# Designing a minibinder for a bacterial NIPSNAP family protein

The target is a bacterial NIPSNAP family protein: MVRCRAAQHAARQRESPPGGEHTMIYELRIYDAEPGKLSGLNRRFNDHTMNLFARYGIKVVGFWENVDSEDGQLIYICEFADQDAMDVAWDAFRADPDWQAAKAASERDGELVANITSIVMTTTPYAPDQ

The starting binder is: QLSPGEERRARLRRAVKRIVRELREAGEPERAEHLRRAGEIALALAEERAREQGDPDPPPPDP

The predicted pose of the binder on its target:
Amino acid sequence: MVRCRAAQHAARQRESPPGGEHTMIYELRIYDAEPGKLSGLNRRFNDHTMNLFARYGIKVVGFWENVDSEDGQLIYICEFADQDAMDVAWDAFRADPDWQAAKAASERDGELVANITSIVMTTTPYAPDQ
Amino acid sequence: QLSPGEERRARLRRAVKRIVRELREAGEPERAEHLRRAGEIALALAEERAREQGDPDPPPPDP
Repeated sequence: MVRCRAAQHAARQRESPPGGEHTMIYELRIYDAEPGKLSGLNRRFNDHTMNLFARYGIKVVGFWENVDSEDGQLIYICEFADQDAMDVAWDAFRADPDWQAAKAASERDGELVANITSIVMTTTPYAPDQ
Repeated sequence: QLSPGEERRARLRRAVKRIVRELREAGEPERAEHLRRAGEIALALAEERAREQGDPDPPPPDP
């Protein structure tokens, strides 16, 4: 099941269906870079974000860039045990003082990311795990 | 009866405690401690926003 999450869905609940214990959930994240900022975004991921992902057990299936985007898109998929694990991981990541410092430093001359798309997904029965 | 914001904070608090326990039981105490501390900060910030601003929606996803 795929749910699209827009950043401006005010009052929208991120409630997932109950259950999901027999399958993992995945989150597709698409970052639209501000003009000229894709290299800084990639540096922040390389220098800070990946270490914080390891700290909070945020497993990334892969990282990609969209070859056709004008200002650049960084695309990645995370894997979580369930919706609660996902919500906790991101809340903890956002609250981490090392993250707050890295974000502030990297965005001293303007924000790096214009928009983030998040789509929460489960596997289909016909897709093997590997 | 809890408001939607109070329910979100209660859910976050319970989930943090559960996952911290699971990490400790799995032999990952460093990750458990990072999560415990960050969870307390996240909850404290959410409670401060509720006192000052009437319980706004959580911030959008952000790393």

None of these binders has been made or tested, so all structures and binding effects are predictions.

## The second helix and its surroundings

Round 1 changes the binder's alanine 42 to leucine and aspartate 62 to glycine, and is predicted to give a poorer binder. In the starting design, our first baseline, Ala42 on the second helix rests against target Asp91, and Asp62 in the tail meets target Lys103. The variant has no reliable bound structure. Leucine may crowd its site, or glycine may sacrifice a useful charge.

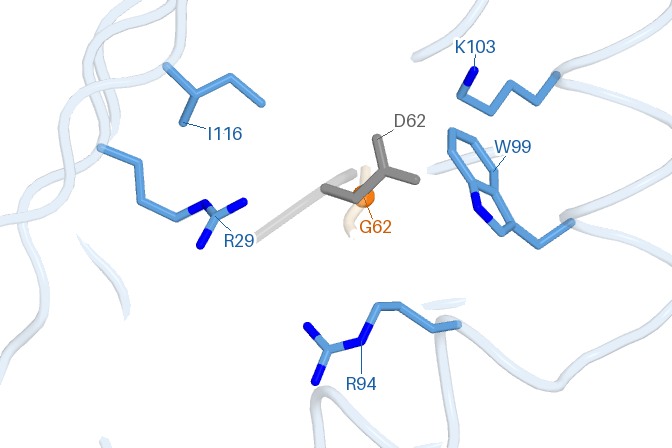
Aspartate 62 to glycine near target Lys103 and Ile116, with the old side chain gray, the new residue orange and target residues blue. Dashes in these pictures mark polar contacts in a single prediction; the discussion ignores those that don't recur across predictions.

Round 2, leucine 35 to arginine, appears to impair predicted binding. The binder's Leu35 lies against target Val88. Arginine cannot be placed confidently, but a charge probably suits this hydrophobic contact poorly.

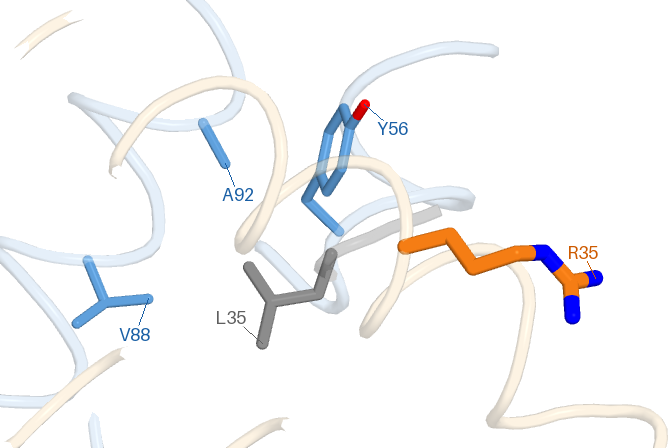
Leucine 35 to arginine, overlaid on the baseline pose beside target Tyr56, Val88 and Ala92.

After round 3, arginine 11 to glutamate and arginine 31 to lysine, the binder is predicted to bind more loosely. Its Arg11 has no steady partner in the baseline, and its Arg31 only grazes target Ala54 through Gly57. These faint contacts do not explain the loss, and the variant's pose is uncertain.

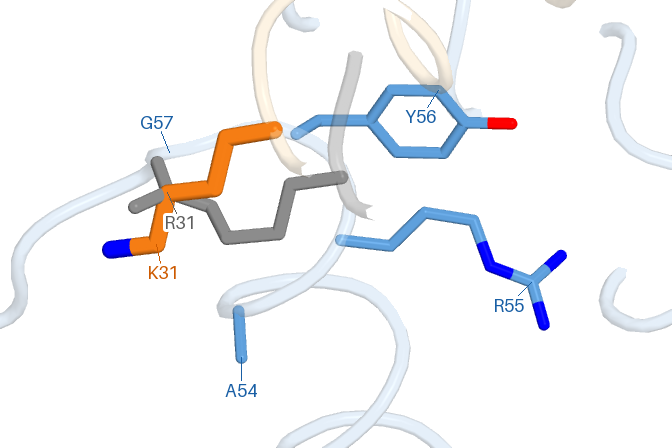
Arginine 31 to lysine beside target Ala54 through Gly57.

## The tail

Round 4 changes proline 59 to tyrosine and proline 61 to glutamate, and the modelled interface is plausibly less stable. Both prolines brush target Arg94, and the second also skims target Arg29 and Ile116. No dependable pose emerges. Proline restricts the backbone, so these residues may help by shaping the tail.

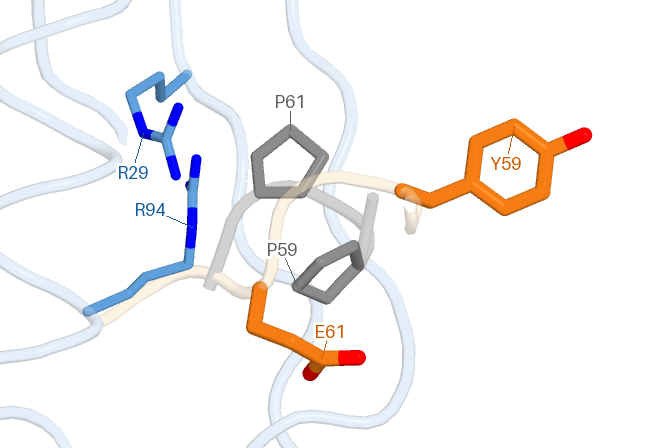
Proline 59 to tyrosine and proline 61 to glutamate near target Arg29 and Arg94.

Following round 5, arginine 31 to glutamate and proline 63 to glutamine, predicted binding is reduced. The binder's Pro63 sits against target Trp90 and Phe93, aromatic rings that probably suit proline better than a polar amide. However, the new pose is unresolved, and the charge reversal near target Tyr56 could also contribute.

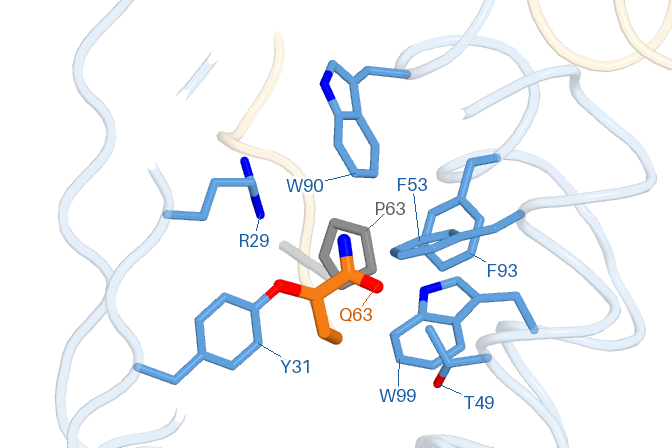
Proline 63 to glutamine near target Trp90, Phe93 and Trp99.

## The surface around target Tyr56

Round 6, isoleucine 19 to valine and arginine 31 to threonine, is predicted to give a better binder. The binder's Val19 keeps the contact with target Ala85 but gives up Val88, while its Thr31 settles against target Tyr56, which arginine only grazed. A short side chain may fit that ring better, though neither substitution is tested alone. Both enter the baseline.

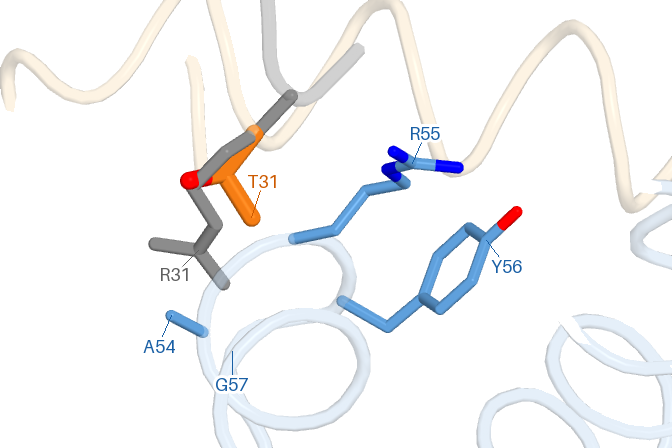
Arginine 31 to threonine beside target Arg55 and Tyr56.

Round 7, alanine 38 to arginine, appears to improve predicted binding greatly and is carried forward. Alanine touches target Tyr56 and Ala92; arginine keeps these and extends to Ala95, Asp96 and Pro97. Its length probably covers surface that alanine leaves open, and its charge may suit target Asp96, although no salt bridge is modelled there.

Contacts shift elsewhere too. The binder's Arg8 gains a salt bridge to target Asp91 but approaches the like charge of target Arg94, and binder Arg11 meets target Asp84. Binder Leu12, Ile41 and Pro59 lose contacts with target Val88, Ala95 and Arg94, respectively.

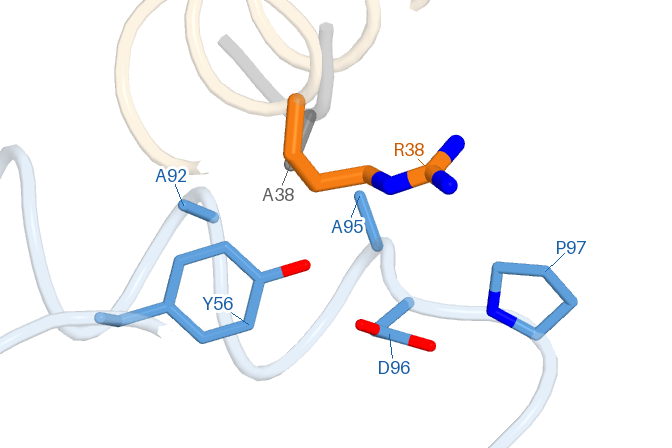
Alanine 38 to arginine among target Tyr56, Ala92, Ala95, Asp96 and Pro97.

After round 8, arginine 38 to phenylalanine and alanine 44 to arginine, the binder is expected to bind more loosely. Phenylalanine reaches the same target residues as arginine, and binder position 44 has no steady partner either way. Reach alone may be insufficient, with charge or flexibility also counting, though an indirect effect of position 44 remains possible.

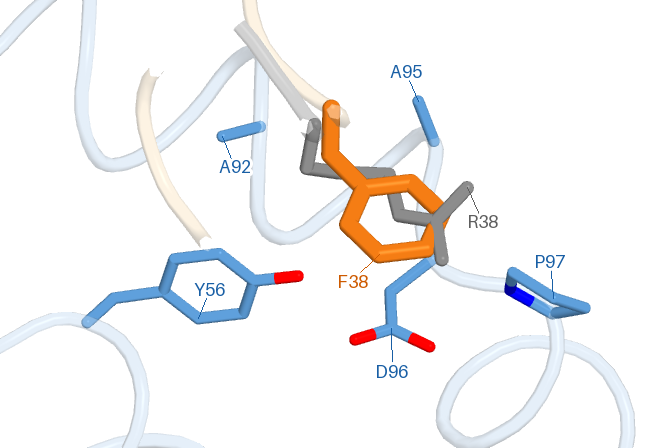
Arginine 38 to phenylalanine near target Tyr56, Ala92 and Asp96.

Round 9 changes arginine 38 to tryptophan and proline 63 to arginine, and the modelled interface is plausibly far less stable. No trustworthy pose results. Tryptophan may be too bulky for arginine's site, while the tail loses the proline that faced the target's aromatic rings in the starting design.

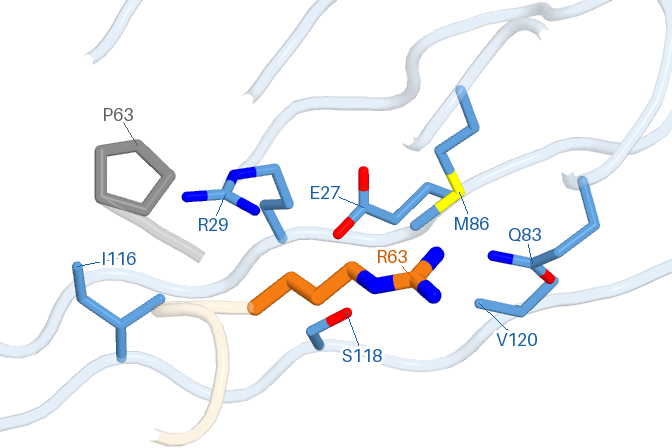
Proline 63 to arginine, overlaid on the baseline pose near target Arg29, Ile116 and Ser118.

## The two helices and the tail

Following round 10, leucine 12 to histidine and histidine 34 to glutamine, predicted binding is sharply reduced. Binder position 12, on the first helix, moves from target Asp87 to Val88 and Asp91, hydrogen bonding to the latter. Binder Gln34 keeps the contacts with target Arg55 and Tyr56. The binder's Arg8 loses its salt bridge to target Asp91, perhaps displaced by histidine, and its Arg11 leaves target Asp84. New polar contacts from binder Arg18 and Arg38 apparently do not compensate.

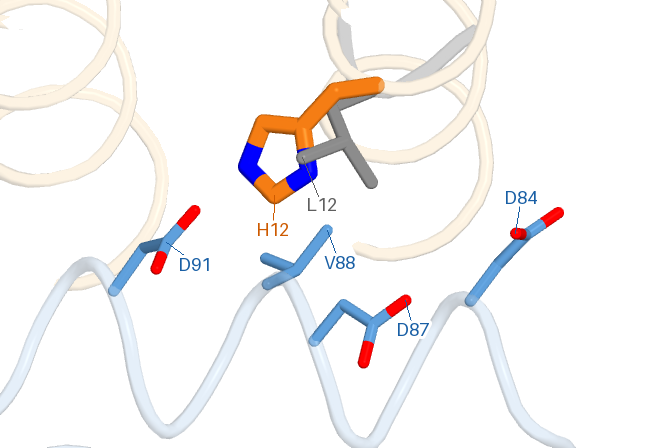
Leucine 12 to histidine beside target Asp87, Val88 and Asp91.

Round 11, valine 16 to leucine and histidine 34 to serine, is predicted to give a better binder, and both substitutions join the baseline. Serine retains target Arg55 and Tyr56, while leucine only brushes target Val88, which valine contacted more fully. The benefit may be indirect: binder Leu12 gains target Asp84 and Val88, and binder Arg8 moves clear of the positive target Arg94. In exchange, binder Arg11 loses a salt bridge to target Asp87, and binder Leu35 leaves target Val88.

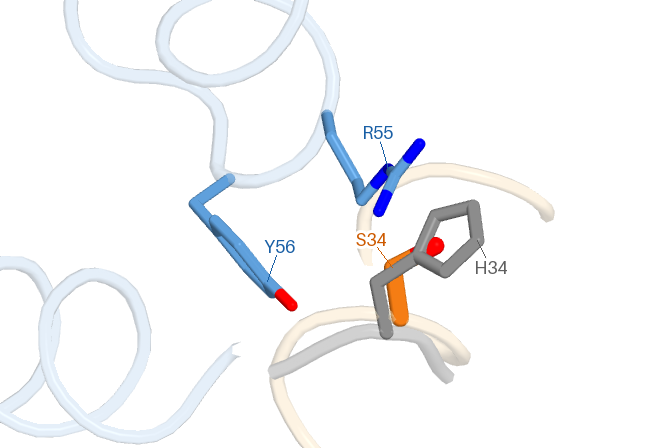
Histidine 34 to serine beside target Arg55 and Tyr56.

Round 12, serine 34 to histidine and arginine 38 to proline, appears to impair predicted binding severely. The variant cannot be positioned reliably. Proline is the likelier cause, since it lacks arginine's reach toward target Asp96 and Pro97 and tends to break helices.

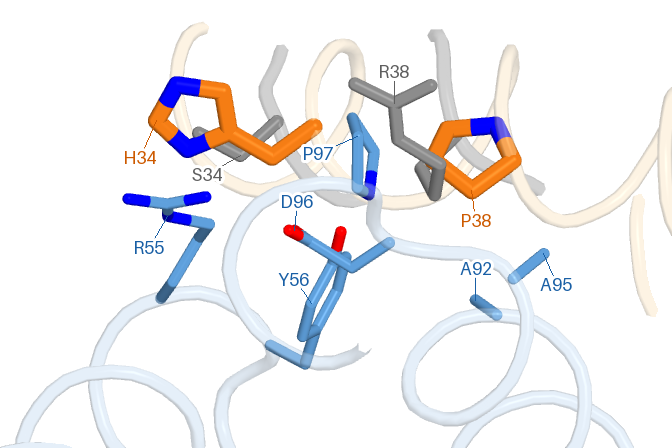
Serine 34 to histidine and arginine 38 to proline near target Arg55, Tyr56 and Asp96.

After round 13, leucine 12 to arginine and proline 61 to phenylalanine, the binder is expected to bind about as before, so the baseline stays. The variant's Arg12 leaves target Asp84 but forms salt bridges to Asp87 and Asp91. Its Phe61 lies against target Arg29, Trp90 and Arg94, giving up proline's backbone hydrogen bond to Arg29 and contact with Ser118. Packing around target Val88 also increases. Gains and losses may cancel, so added contacts need not mean tighter predicted binding.

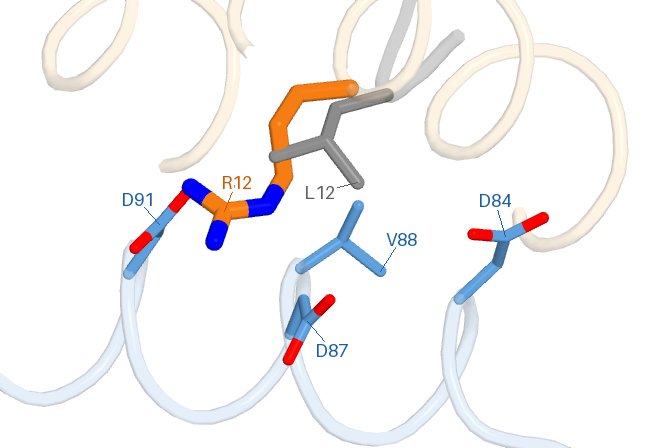
Leucine 12 to arginine beside target Asp84, Asp87, Val88 and Asp91.

Round 14 changes arginine 38 to proline and proline 61 to glutamate, and the modelled interface is plausibly far less stable. No convincing pose is found. Proline may again distort the second helix, while glutamate may loosen the tail where it meets target Arg29.

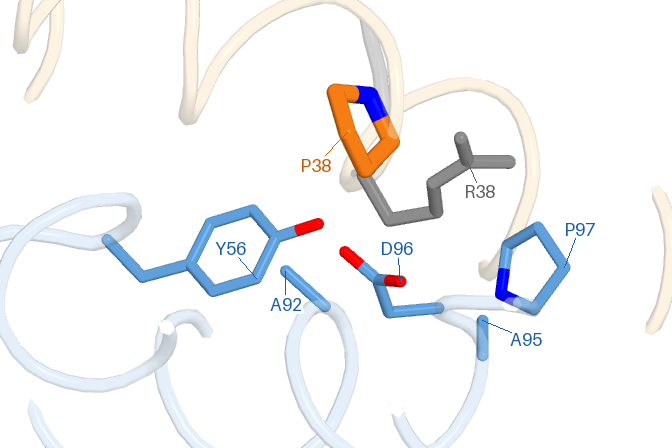
Arginine 38 to proline near target Tyr56, Ala92 and Pro97.

Following round 15, alanine 26 to arginine and serine 34 to histidine, predicted binding is essentially unaltered, and neither substitution is kept. Binder position 26 makes no steady contact either way, and histidine meets target Arg55 and Tyr56 just as serine does. This tolerance hints that the binder's Leu16 mattered more than its Ser34 in round 11.

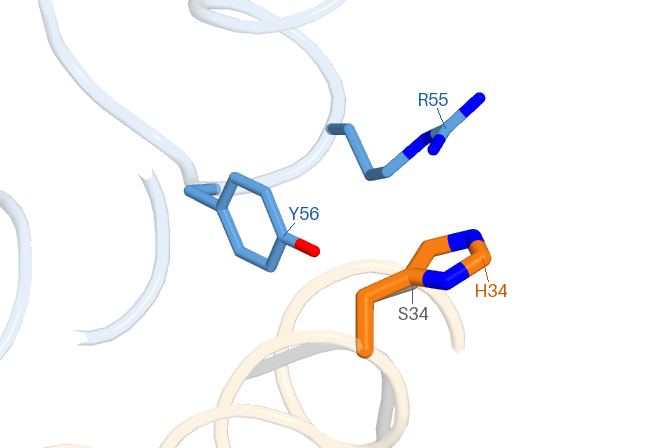
Serine 34 to histidine beside target Arg55 and Tyr56.

## Along the target helix from Asp84 to Ala92

Round 16, leucine 35 to tyrosine, is predicted to give a much poorer binder. Leucine touches target Tyr56; tyrosine adds a hydrogen bond to that residue's backbone and reaches target Val88, Ala89 and Ala92. Yet binder Leu12 loses target Asp84 and Val88, and binder Arg38 loses target Ala95. The larger ring probably wedges into the interface at its neighbours' expense.

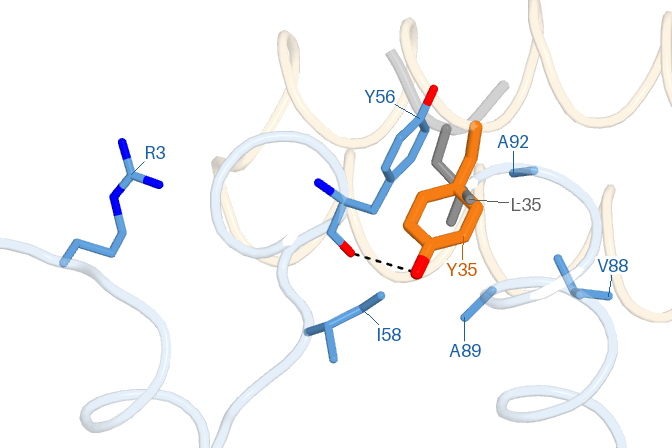
Leucine 35 to tyrosine among target Tyr56, Val88, Ala89 and Ala92.

After round 17, alanine 15 to tyrosine and proline 59 to glutamine, the binder is predicted to bind far more loosely. In the baseline, its Ala15 sits against target Asp84, where a large ring may not fit, while its Pro59 only skims target Arg94. Without a reliable pose or separate substitutions, crowding remains an inference.

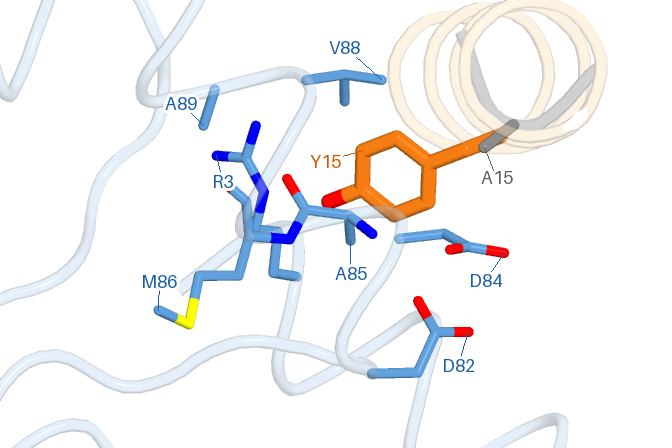
Alanine 15 to tyrosine, overlaid on the baseline pose near target Asp84, Ala85 and Val88.

## What the target wants from a binder

The best design is the round 11 baseline: QLSPGEERRARLRRALKRVVRELREAGEPETAESLRRRGEIALALAEERAREQGDPDPPPPDP

It carries Leu16, Val19, Thr31, Ser34 and Arg38, has a confidently modelled interface, and is predicted to bind far better than the start.

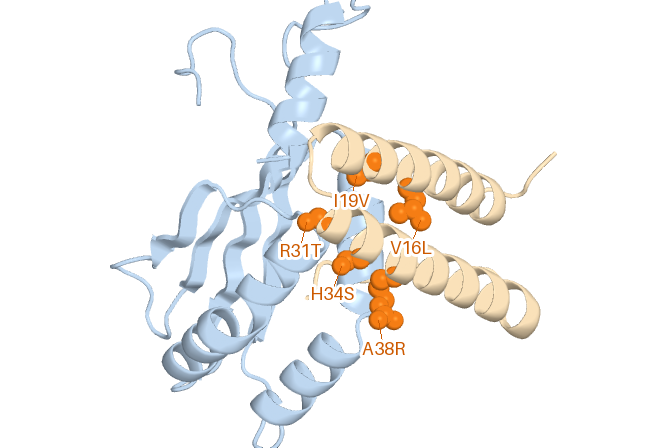
The final complex, with the target pale blue, the binder pale orange and side chains that differ from the start as orange spheres.

The predictions most clearly favor arginine at binder position 38, a long, flexible, positive side chain spanning target Tyr56 and the surface from Ala92 to Pro97. Nearby they favor leucine at 35, with compact residues at 31 and 42, and accept serine or histidine at 34.

On the first helix, the favored design pairs Arg8, Arg11 and Arg18 with target Asp91, Asp84 and Asp82. Position 15 stays small, 16 and 19 stay aliphatic, and 12 takes leucine or possibly arginine. In the tail, Pro61 makes a backbone hydrogen bond with target Arg29, Asp62 pairs with target Lys103, and Pro63 rests among target Trp90, Phe93 and Trp99.

The predictions argue directly against arginine or tyrosine at binder position 35. Paired substitutions also suggest avoiding proline or aromatic rings at 38, histidine at 12, bulk at 15, and replacement of the binder's Asp62 or Pro63.